# Design review: a nanobody against Actinomycetes immunity protein 51

The surface under review is largely acidic, made up of an exposed loop, the helices and strands beside it, and the C-terminal tail. It belongs to immunity protein 51 of a polymorphic toxin system from Actinomycetes.

Target sequence: MTIHLHDFDGEHSLTLDAGGLAADAAVVAAGHEPNGYFWEGLVRFAWPDIAEQVDFDSEAGMFCAIGSSSDLARLRMAVEAVITSPEAVRDIIARAEASGFEFDD

Starting nanobody: EVQLVESGGGLVQPGGSLRLSCAASGFRFSYRMMSWVRQAPGKGLEWIGRISSKGNTYYNPSLKSLVTISRDNSKNTLYLQMNSLRAEDTATYYCARGNGLPPRSGGIWGQGTTVTVSS

Predicted complex (target, then binder):
Amino acid sequence: MTIHLHDFDGEHSLTLDAGGLAADAAVVAAGHEPNGYFWEGLVRFAWPDIAEQVDFDSEAGMFCAIGSSSDLARLRMAVEAVITSPEAVRDIIARAEASGFEFDD
Amino acid sequence: EVQLVESGGGLVQPGGSLRLSCAASGFRFSYRMMSWVRQAPGKGLEWIGRISSKGNTYYNPSLKSLVTISRDNSKNTLYLQMNSLRAEDTATYYCARGNGLPPRSGGIWGQGTTVTVSS
Repeated sequence: MTIHLHDFDGEHSLTLDAGGLAADAAVVAAGHEPNGYFWEGLVRFAWPDIAEQVDFDSEAGMFCAIGSSSDLARLRMAVEAVITSPEAVRDIIARAEASGFEFDD
Repeated sequence: EVQLVESGGGLVQPGGSLRLSCAASGFRFSYRMMSWVRQAPGKGLEWIGRISSKGNTYYNPSLKSLVTISRDNSKNTLYLQMNSLRAEDTATYYCARGNGLPPRSGGIWGQGTTVTVSS
């Protein structure tokens, strides 16, 4: 699995290893790098209510969010939907760019 | 280019206080988890704590009564407030992008600022 849920001494986190994802080609075609920072920016834009409830700790190689297990379950569903759907990613990027949103990829 | 520049170090007496700053550039500071680490002369790295983009902090339990991490996202600046300083707090202090813990992260940090606690 490319999405991992962790529980270390009561601290819950969700990680996504960047690279090799079905949606990566759509990200590259849009002029972005499909790194952990990109996926974090996409979540910040598309799911601001979830982004408000978690603390991000992403790197270039890995998207990472820290939060409650219930918030991370919601986040996992959102992340799974975009990394498996080039069409969803293209739509989100187009809307983000039209609004002036800047990815930190 | 990504840059982190620490400042505010110097000589301070035991029991004193000091605030360190870290100026960040070349990335979206307001998005990033940030951390402080230190290295005493002849010792390994010691993690101090981290602060999320929203200001949520987590500290090394052995230090949490002595330090406060804060940030000003509008100034791209990370801070470390230290109180009741002791000789063992003599170290070079580094800010880092990310949580600063060796297992996962710690790839980008500054050149450090030196704090000397001496009577």

All structures and outcomes here are computed predictions of the interface, untested by experiment. Numbering is sequential along each chain and follows no antibody scheme.

At the start, the nanobody's CDR1 lies against target Tyr37, Glu40 and Arg44 and the tail residues Glu102 and Asp104. CDR2 meets target Asp55 and Glu11, while CDR3 reaches target Asp57. Each candidate is made from the working design, the best so far, and compared with it. Mutations always refer to the binder.

## The Asp55 site and CDR1

Ser52→Asp, in CDR2, scores far below the starting design. The serine hydrogen-bonds to target Asp55, whereas aspartate puts one negative charge beside another. Repulsion is the likely cause, and binder Asn56 also loses its hydrogen bond to Asp55.

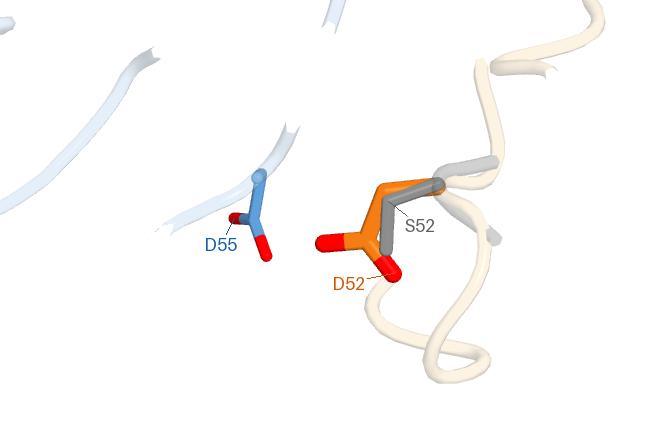
Ser52→Asp beside target Asp55, with the old side chain in gray, the new one in orange and the target in blue. These views use one predicted model apiece and draw its polar contacts as dashes; the text follows the consensus of the predictions, so the two can differ.

Arg28→Tyr, Tyr31→Gln, Arg32→Thr and Met33→Val, all in CDR1, together score far below the starting design. The two arginines had formed salt bridges with target Glu102, Glu40 and Asp104. Removing them plausibly hurts on an acidic surface, but the candidate cannot be placed reliably, so its contacts are unknown.

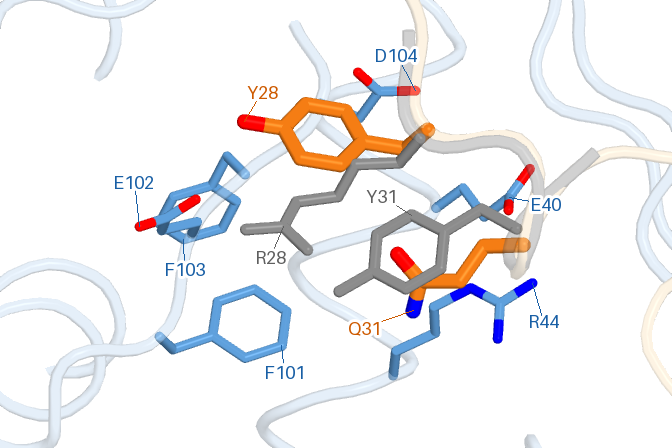
Tyr31→Gln and Arg28→Tyr, overlaid on the earlier pose near target Glu40, Arg44, Glu102 and Asp104.

With Tyr31→Leu alone, the candidate scores above the start and becomes the working design. Leucine still rests against target Asp104 but gives up the tyrosine's contacts with target Arg44. Binder Arg28 trades its salt bridge with target Glu102 for a hydrogen bond to that residue's backbone. A smaller side chain may fit better here, though the contacts do not clearly explain the gain.

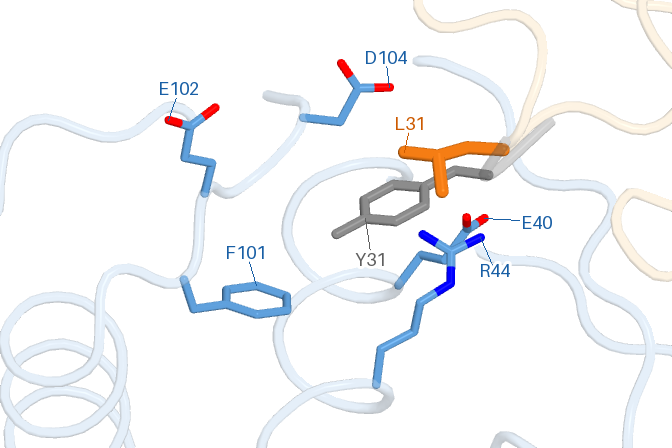
Tyr31→Leu among target Glu40, Arg44, Glu102 and Asp104.

## CDR3, from base to tip

Arg97→Leu, at the base of CDR3, scores above the working design and is carried forward. The arginine's hydrogen bond to target Tyr37 disappears, and leucine makes no lasting contact of its own. New packing appears on the target's strands: binder Met33 against Ile66, Pro102 against Phe8 and Pro103 against His6. The benefit therefore seems indirect, perhaps a change in how CDR3 settles.

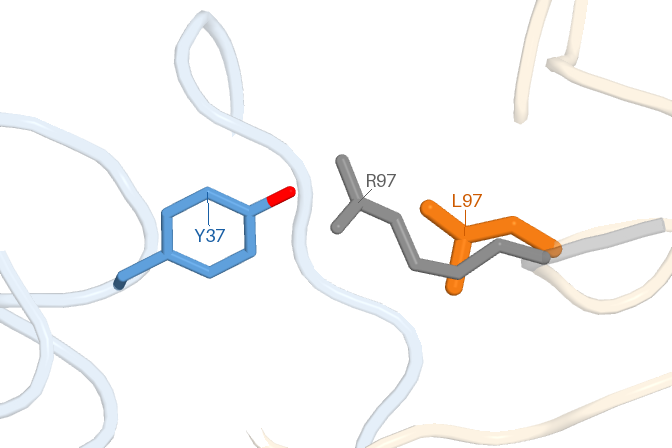
Arg97→Leu and target Tyr37.

Further along CDR3, Arg104→Tyr scores far below the working design. Arginine forms a salt bridge with target Asp57 and hydrogen-bonds to the backbone of target Asp57 and Ser58, while tyrosine finds no stable partner. The newly gained strand packing goes too, suggesting that this long, positive side chain anchors the loop.

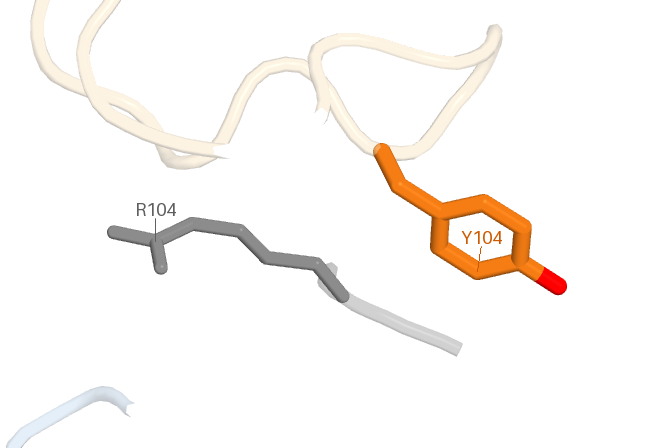
Arg104→Tyr, with the old binder overlaid on the new pose and no target residue near enough to draw.

## The three CDRs around the acidic loop

A candidate combining Arg32→Asn and Met33→Arg in CDR1, Arg50→Lys in CDR2 and Pro103→Ile in CDR3 scores far below the working design. The original residues supply salt bridges to target Glu40, Asp104 and Glu11, as well as packing on the strands. No dependable pose emerges, and the loss cannot be assigned to one mutation.

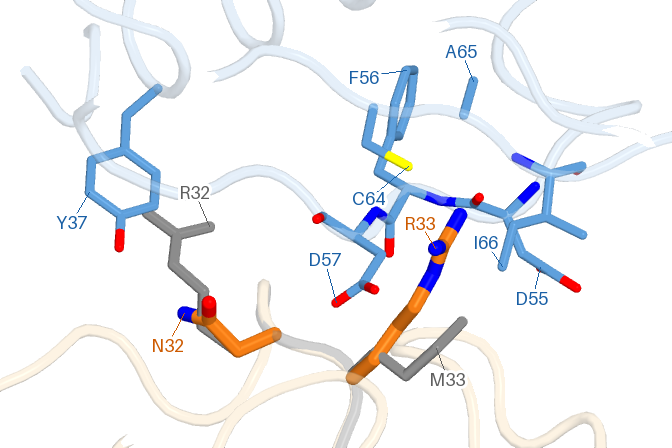
Met33→Arg and Arg32→Asn, overlaid on the earlier pose near target Tyr37, Asp55, Asp57 and Ile66.

Leu31→Lys, Ser53→Phe, Gly98→Asn and Asn99→Pro, spread over all three CDRs, score far below the working design. The lysine pairs with target Asp104 but sits near the positive target Arg44, and the phenylalanine meets target Phe56. Proline, which has no backbone NH, loses position 99's hydrogen bond to target Asp57. The binder shifts, and its Arg32 leaves target Tyr37 and Glu40 for Asp57. The new contacts apparently fail to replace the old ones.

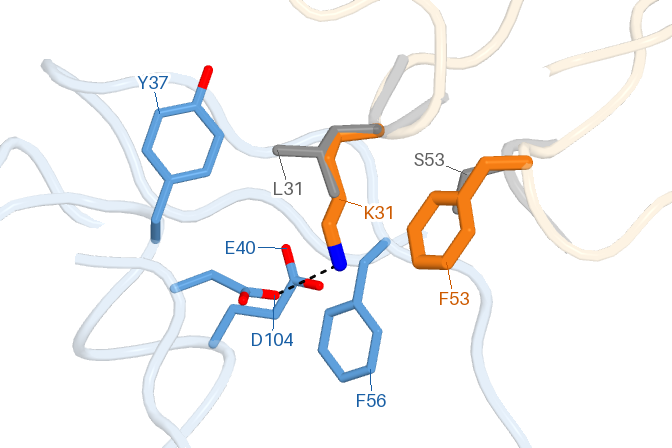
Leu31→Lys and Ser53→Phe near target Tyr37, Glu40, Phe56 and Asp104, with the old binder overlaid on the new pose.

Taken together, Arg28→Lys, Met33→His, Lys54→Phe and Gly98→Arg score far below the working design. In CDR2, Lys54 had bonded to the backbone of target Ala51, Glu52 and Val54 and paired with target Asp55, none of which a phenyl ring can do. That is only one possible cause, since the other two CDRs also change and the candidate's placement is uncertain.

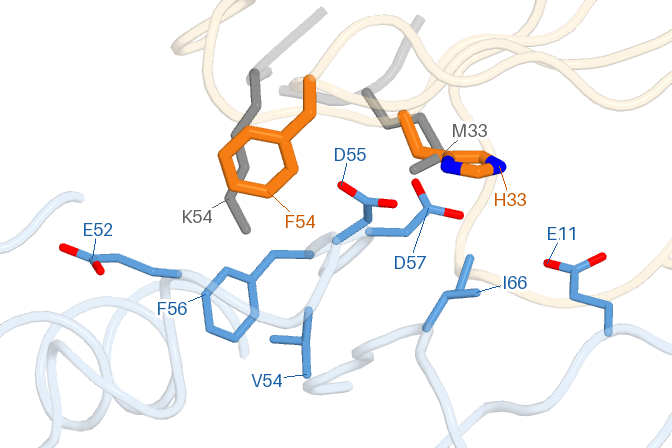
Lys54→Phe and Met33→His near target Glu52, Val54, Asp55, Asp57 and Ile66.

Lys54→Ser in CDR2, joined by Gly98→Leu, Pro102→Leu and Arg104→Asn in CDR3, also scores far below the working design. The set removes positive partners of target Asp55 and Asp57, along with the proline lying against target Phe8. Lost charge pairing is a reasonable guess, but there is no trustworthy pose to check it against.

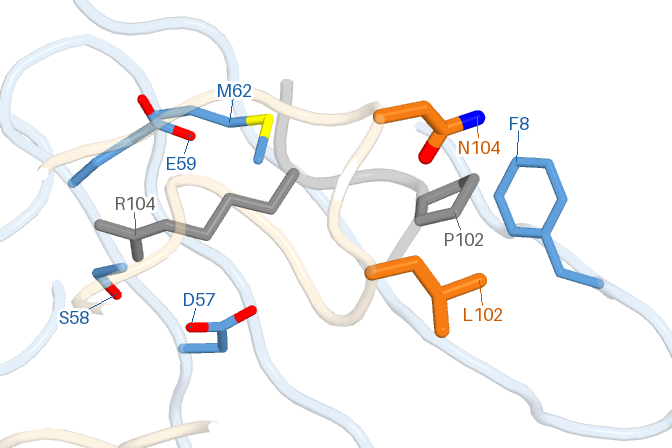
Arg104→Asn and Pro102→Leu, overlaid on the earlier pose near target Phe8, Asp57, Ser58 and Glu59.

## CDR2 and its neighbouring loops

Ser53→Asp, Asn56→Arg and Tyr58→Lys in CDR2, with Asn99→Gly in CDR3, score above the working design, and all four are kept. Where serine and tyrosine only grazed the surface, binder Asp53 forms a salt bridge with target Arg44, and binder Lys58 forms one with target Glu11. Binder Arg56 pairs with target Asp55 and reaches the backbone of target Glu52 and Val54. Glycine preserves the backbone hydrogen bond to target Asp57.

The improved charge matching probably outweighs two costs: binder Asp53 lies near target Asp55, and binder Lys54 loses its salt bridge and sits close to target Arg44. No single mutation can be given the credit.

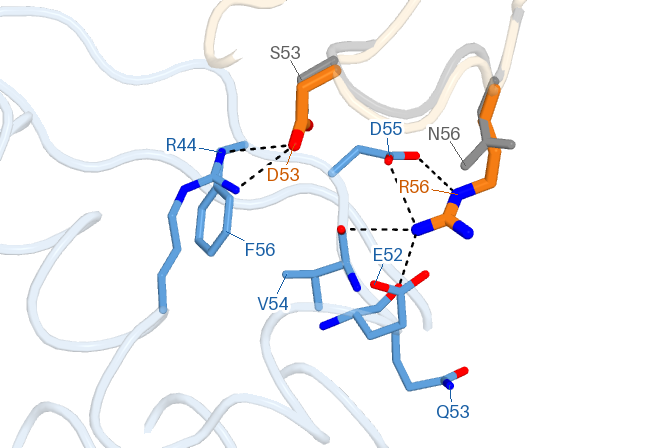
Asn56→Arg and Ser53→Asp with target Arg44, Glu52, Val54 and Asp55.

The next candidate carries Arg28→Thr, Arg56→Asn, Gly99→His and Arg104→His, and scores below this new working design. Each replacement still touches the target: threonine bonds to Asp104, asparagine to Asp55 and histidine 99 to Glu11, while histidine 104 lies against Asp57 and Cys64. However, the salt bridges from binder Arg56 and Arg104 to target Asp55, Asp57 and Glu59 are gone. Neutral contacts seem to compensate only in part.

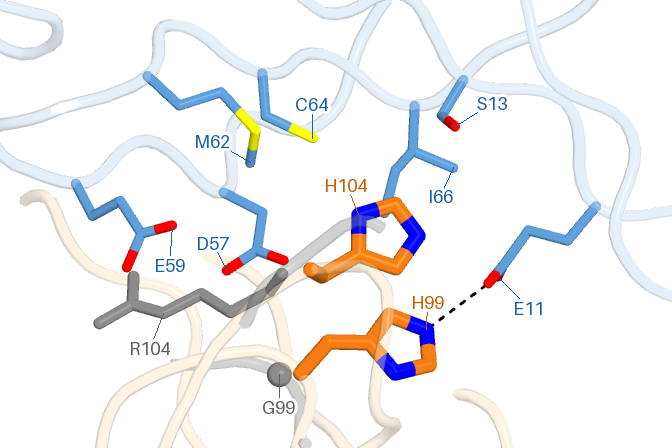
Arg104→His and Gly99→His near target Glu11, Asp57, Glu59 and Cys64.

Asp53→Met and Arg56→Lys in CDR2, plus Pro102→Phe and Pro103→Tyr in CDR3, score far below the working design. Methionine touches target Arg44 without pairing with its charge, and lysine keeps the salt bridge to target Asp55 but lacks arginine's bonds to the backbone. Phenylalanine stays on target Phe8, while tyrosine gains target Met62 and loses His6, Phe8 and Ser13. Either loop could account for the drop.

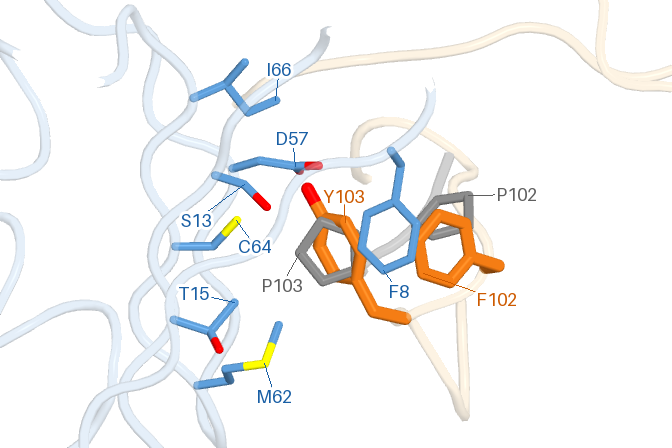
Pro103→Tyr and Pro102→Phe with target Phe8, Thr15, Met62 and Cys64.

On its own, Ser52→Tyr scores far below the working design. The ring lies against target Asp55 and Ile66, but the serine's hydrogen bond to Asp55 is lost. Binder Arg56 also lets go of the target backbone and pairs with target Glu11. Alongside the aspartate result, this suggests that the position suits a small, neutral hydrogen-bond donor.

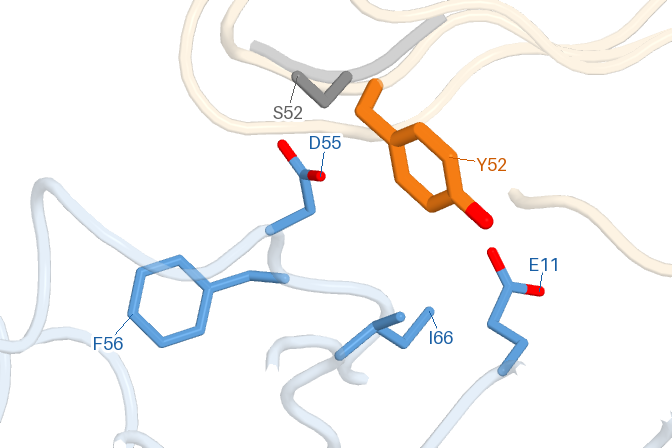
Ser52→Tyr among target Glu11, Asp55, Phe56 and Ile66.

With Arg28→Tyr and Met33→His in CDR1 and Lys54→Glu and Arg56→Phe in CDR2, the candidate scores far below the working design. Three positive side chains that bonded to the target backbone are removed, and an acid is introduced where lysine lay against target Glu52. A charge mismatch is plausible, although the prediction settles on no clear binding mode.

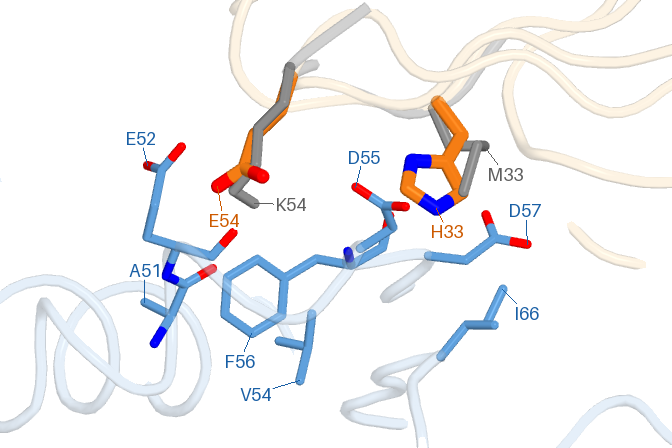
Met33→His and Lys54→Glu, overlaid on the earlier pose near target Ala51, Glu52, Asp55 and Asp57.

## The acidic loop and the adjoining strands

Leu31→Lys, Arg56→Ser, Gly99→Pro and Pro102→Phe score far below the working design. Lysine again lies near target Arg44, serine hardly reaches target Asp55, and proline again forfeits the backbone hydrogen bond to target Asp57. Phenylalanine leaves target Phe8, and binder Pro103 loses target His6, Ser13 and Thr15. Since the same phenylalanine stayed on Phe8 earlier, its placement appears to depend on the accompanying mutations.

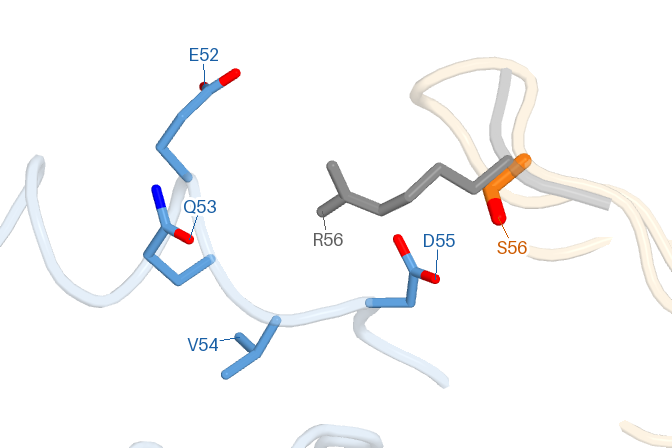
Arg56→Ser beside target Glu52, Gln53, Val54 and Asp55.

The combination of Arg32→Ser, Ser52→Ala, Lys54→Ser and Pro103→Leu scores far below the working design. Position 32 loses its salt bridges to target Glu40 and Asp104, and alanine has no hydroxyl to offer target Asp55. Serine 54 does bond to Asp55, but gives up lysine's hold on the target backbone. Of the proline's contacts, leucine retains only target His6 and Phe8. These losses probably add up.

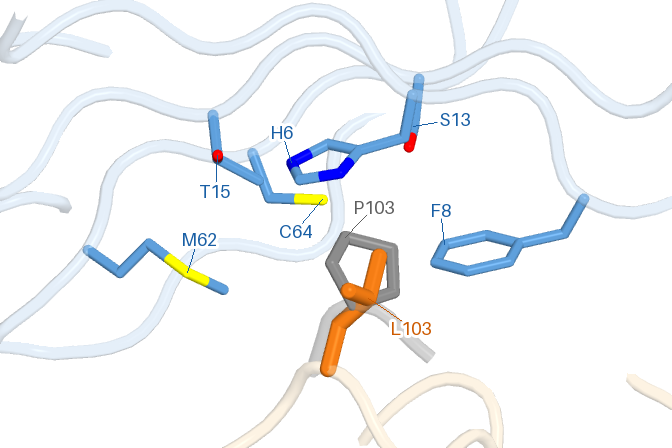
Pro103→Leu with target His6, Phe8, Ser13, Thr15 and Cys64.

Gly98→Ile, a single mutation near the base of CDR3, scores far below the working design. Glycine only brushes target Asp57, whereas isoleucine presses against target Glu59. Meanwhile, binder Pro103 comes away from target His6, Phe8 and Ser13. Glycine may permit a loop shape that a larger residue disturbs, consistent with the earlier candidates carrying asparagine, arginine or leucine here.

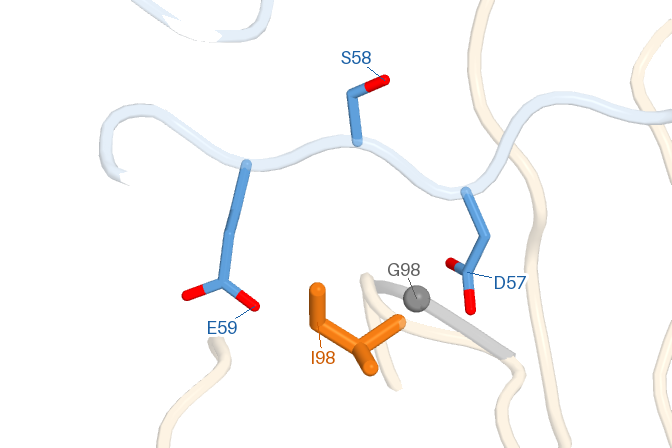
Gly98→Ile beside target Asp57, Ser58 and Glu59.

## The whole interface

The best design carries Tyr31→Leu, Ser53→Asp, Asn56→Arg, Tyr58→Lys, Arg97→Leu and Asn99→Gly. It scores far above the start, and its interface is predicted with confidence.

Final sequence: EVQLVESGGGLVQPGGSLRLSCAASGFRFSLRMMSWVRQAPGKGLEWIGRISDKGRTKYNPSLKSLVTISRDNSKNTLYLQMNSLRAEDTATYYCALGGGLPPRSGGIWGQGTTVTVSS

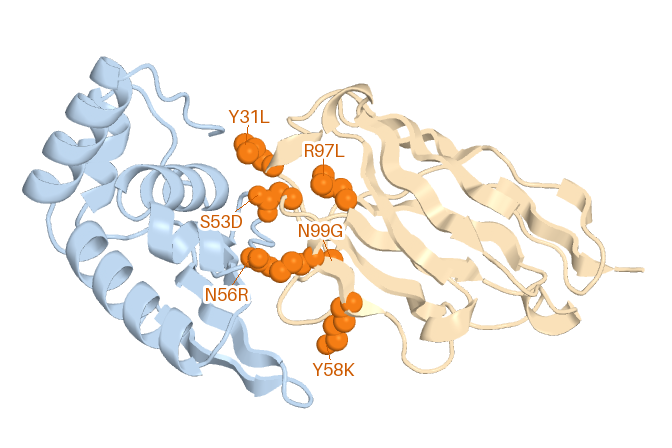
The final complex, with the target in pale blue, the binder in pale orange and the side chains that differ from the start as orange spheres.

The predictions favor positive binder side chains facing the target's acids: Arg32 at Glu40 and Asp104, Arg50 and Lys58 at Glu11, Arg56 at Asp55, and Arg104 at Asp57 and Glu59. Binder Asp53 supplies the opposite charge for target Arg44, while binder Arg28 and Lys54 hold the target backbone. Among these, only Arg104 is tested in isolation, so the case for the rest depends on modelled contacts and grouped mutations.

Around those charges, the predictions favor leucine at binder positions 31 and 97, serine at 52 and glycine at 98, each supported by a single mutation. Less directly, they favor a residue at 99 that keeps the backbone hydrogen bond to target Asp57, and compact prolines at 102 and 103 against the target's strands. They argue against an acid or a bulky ring at 52, added bulk at 98 and tyrosine at 104. More tentatively, they disfavor lysine at 31, proline at 99 and removing several positive charges at once.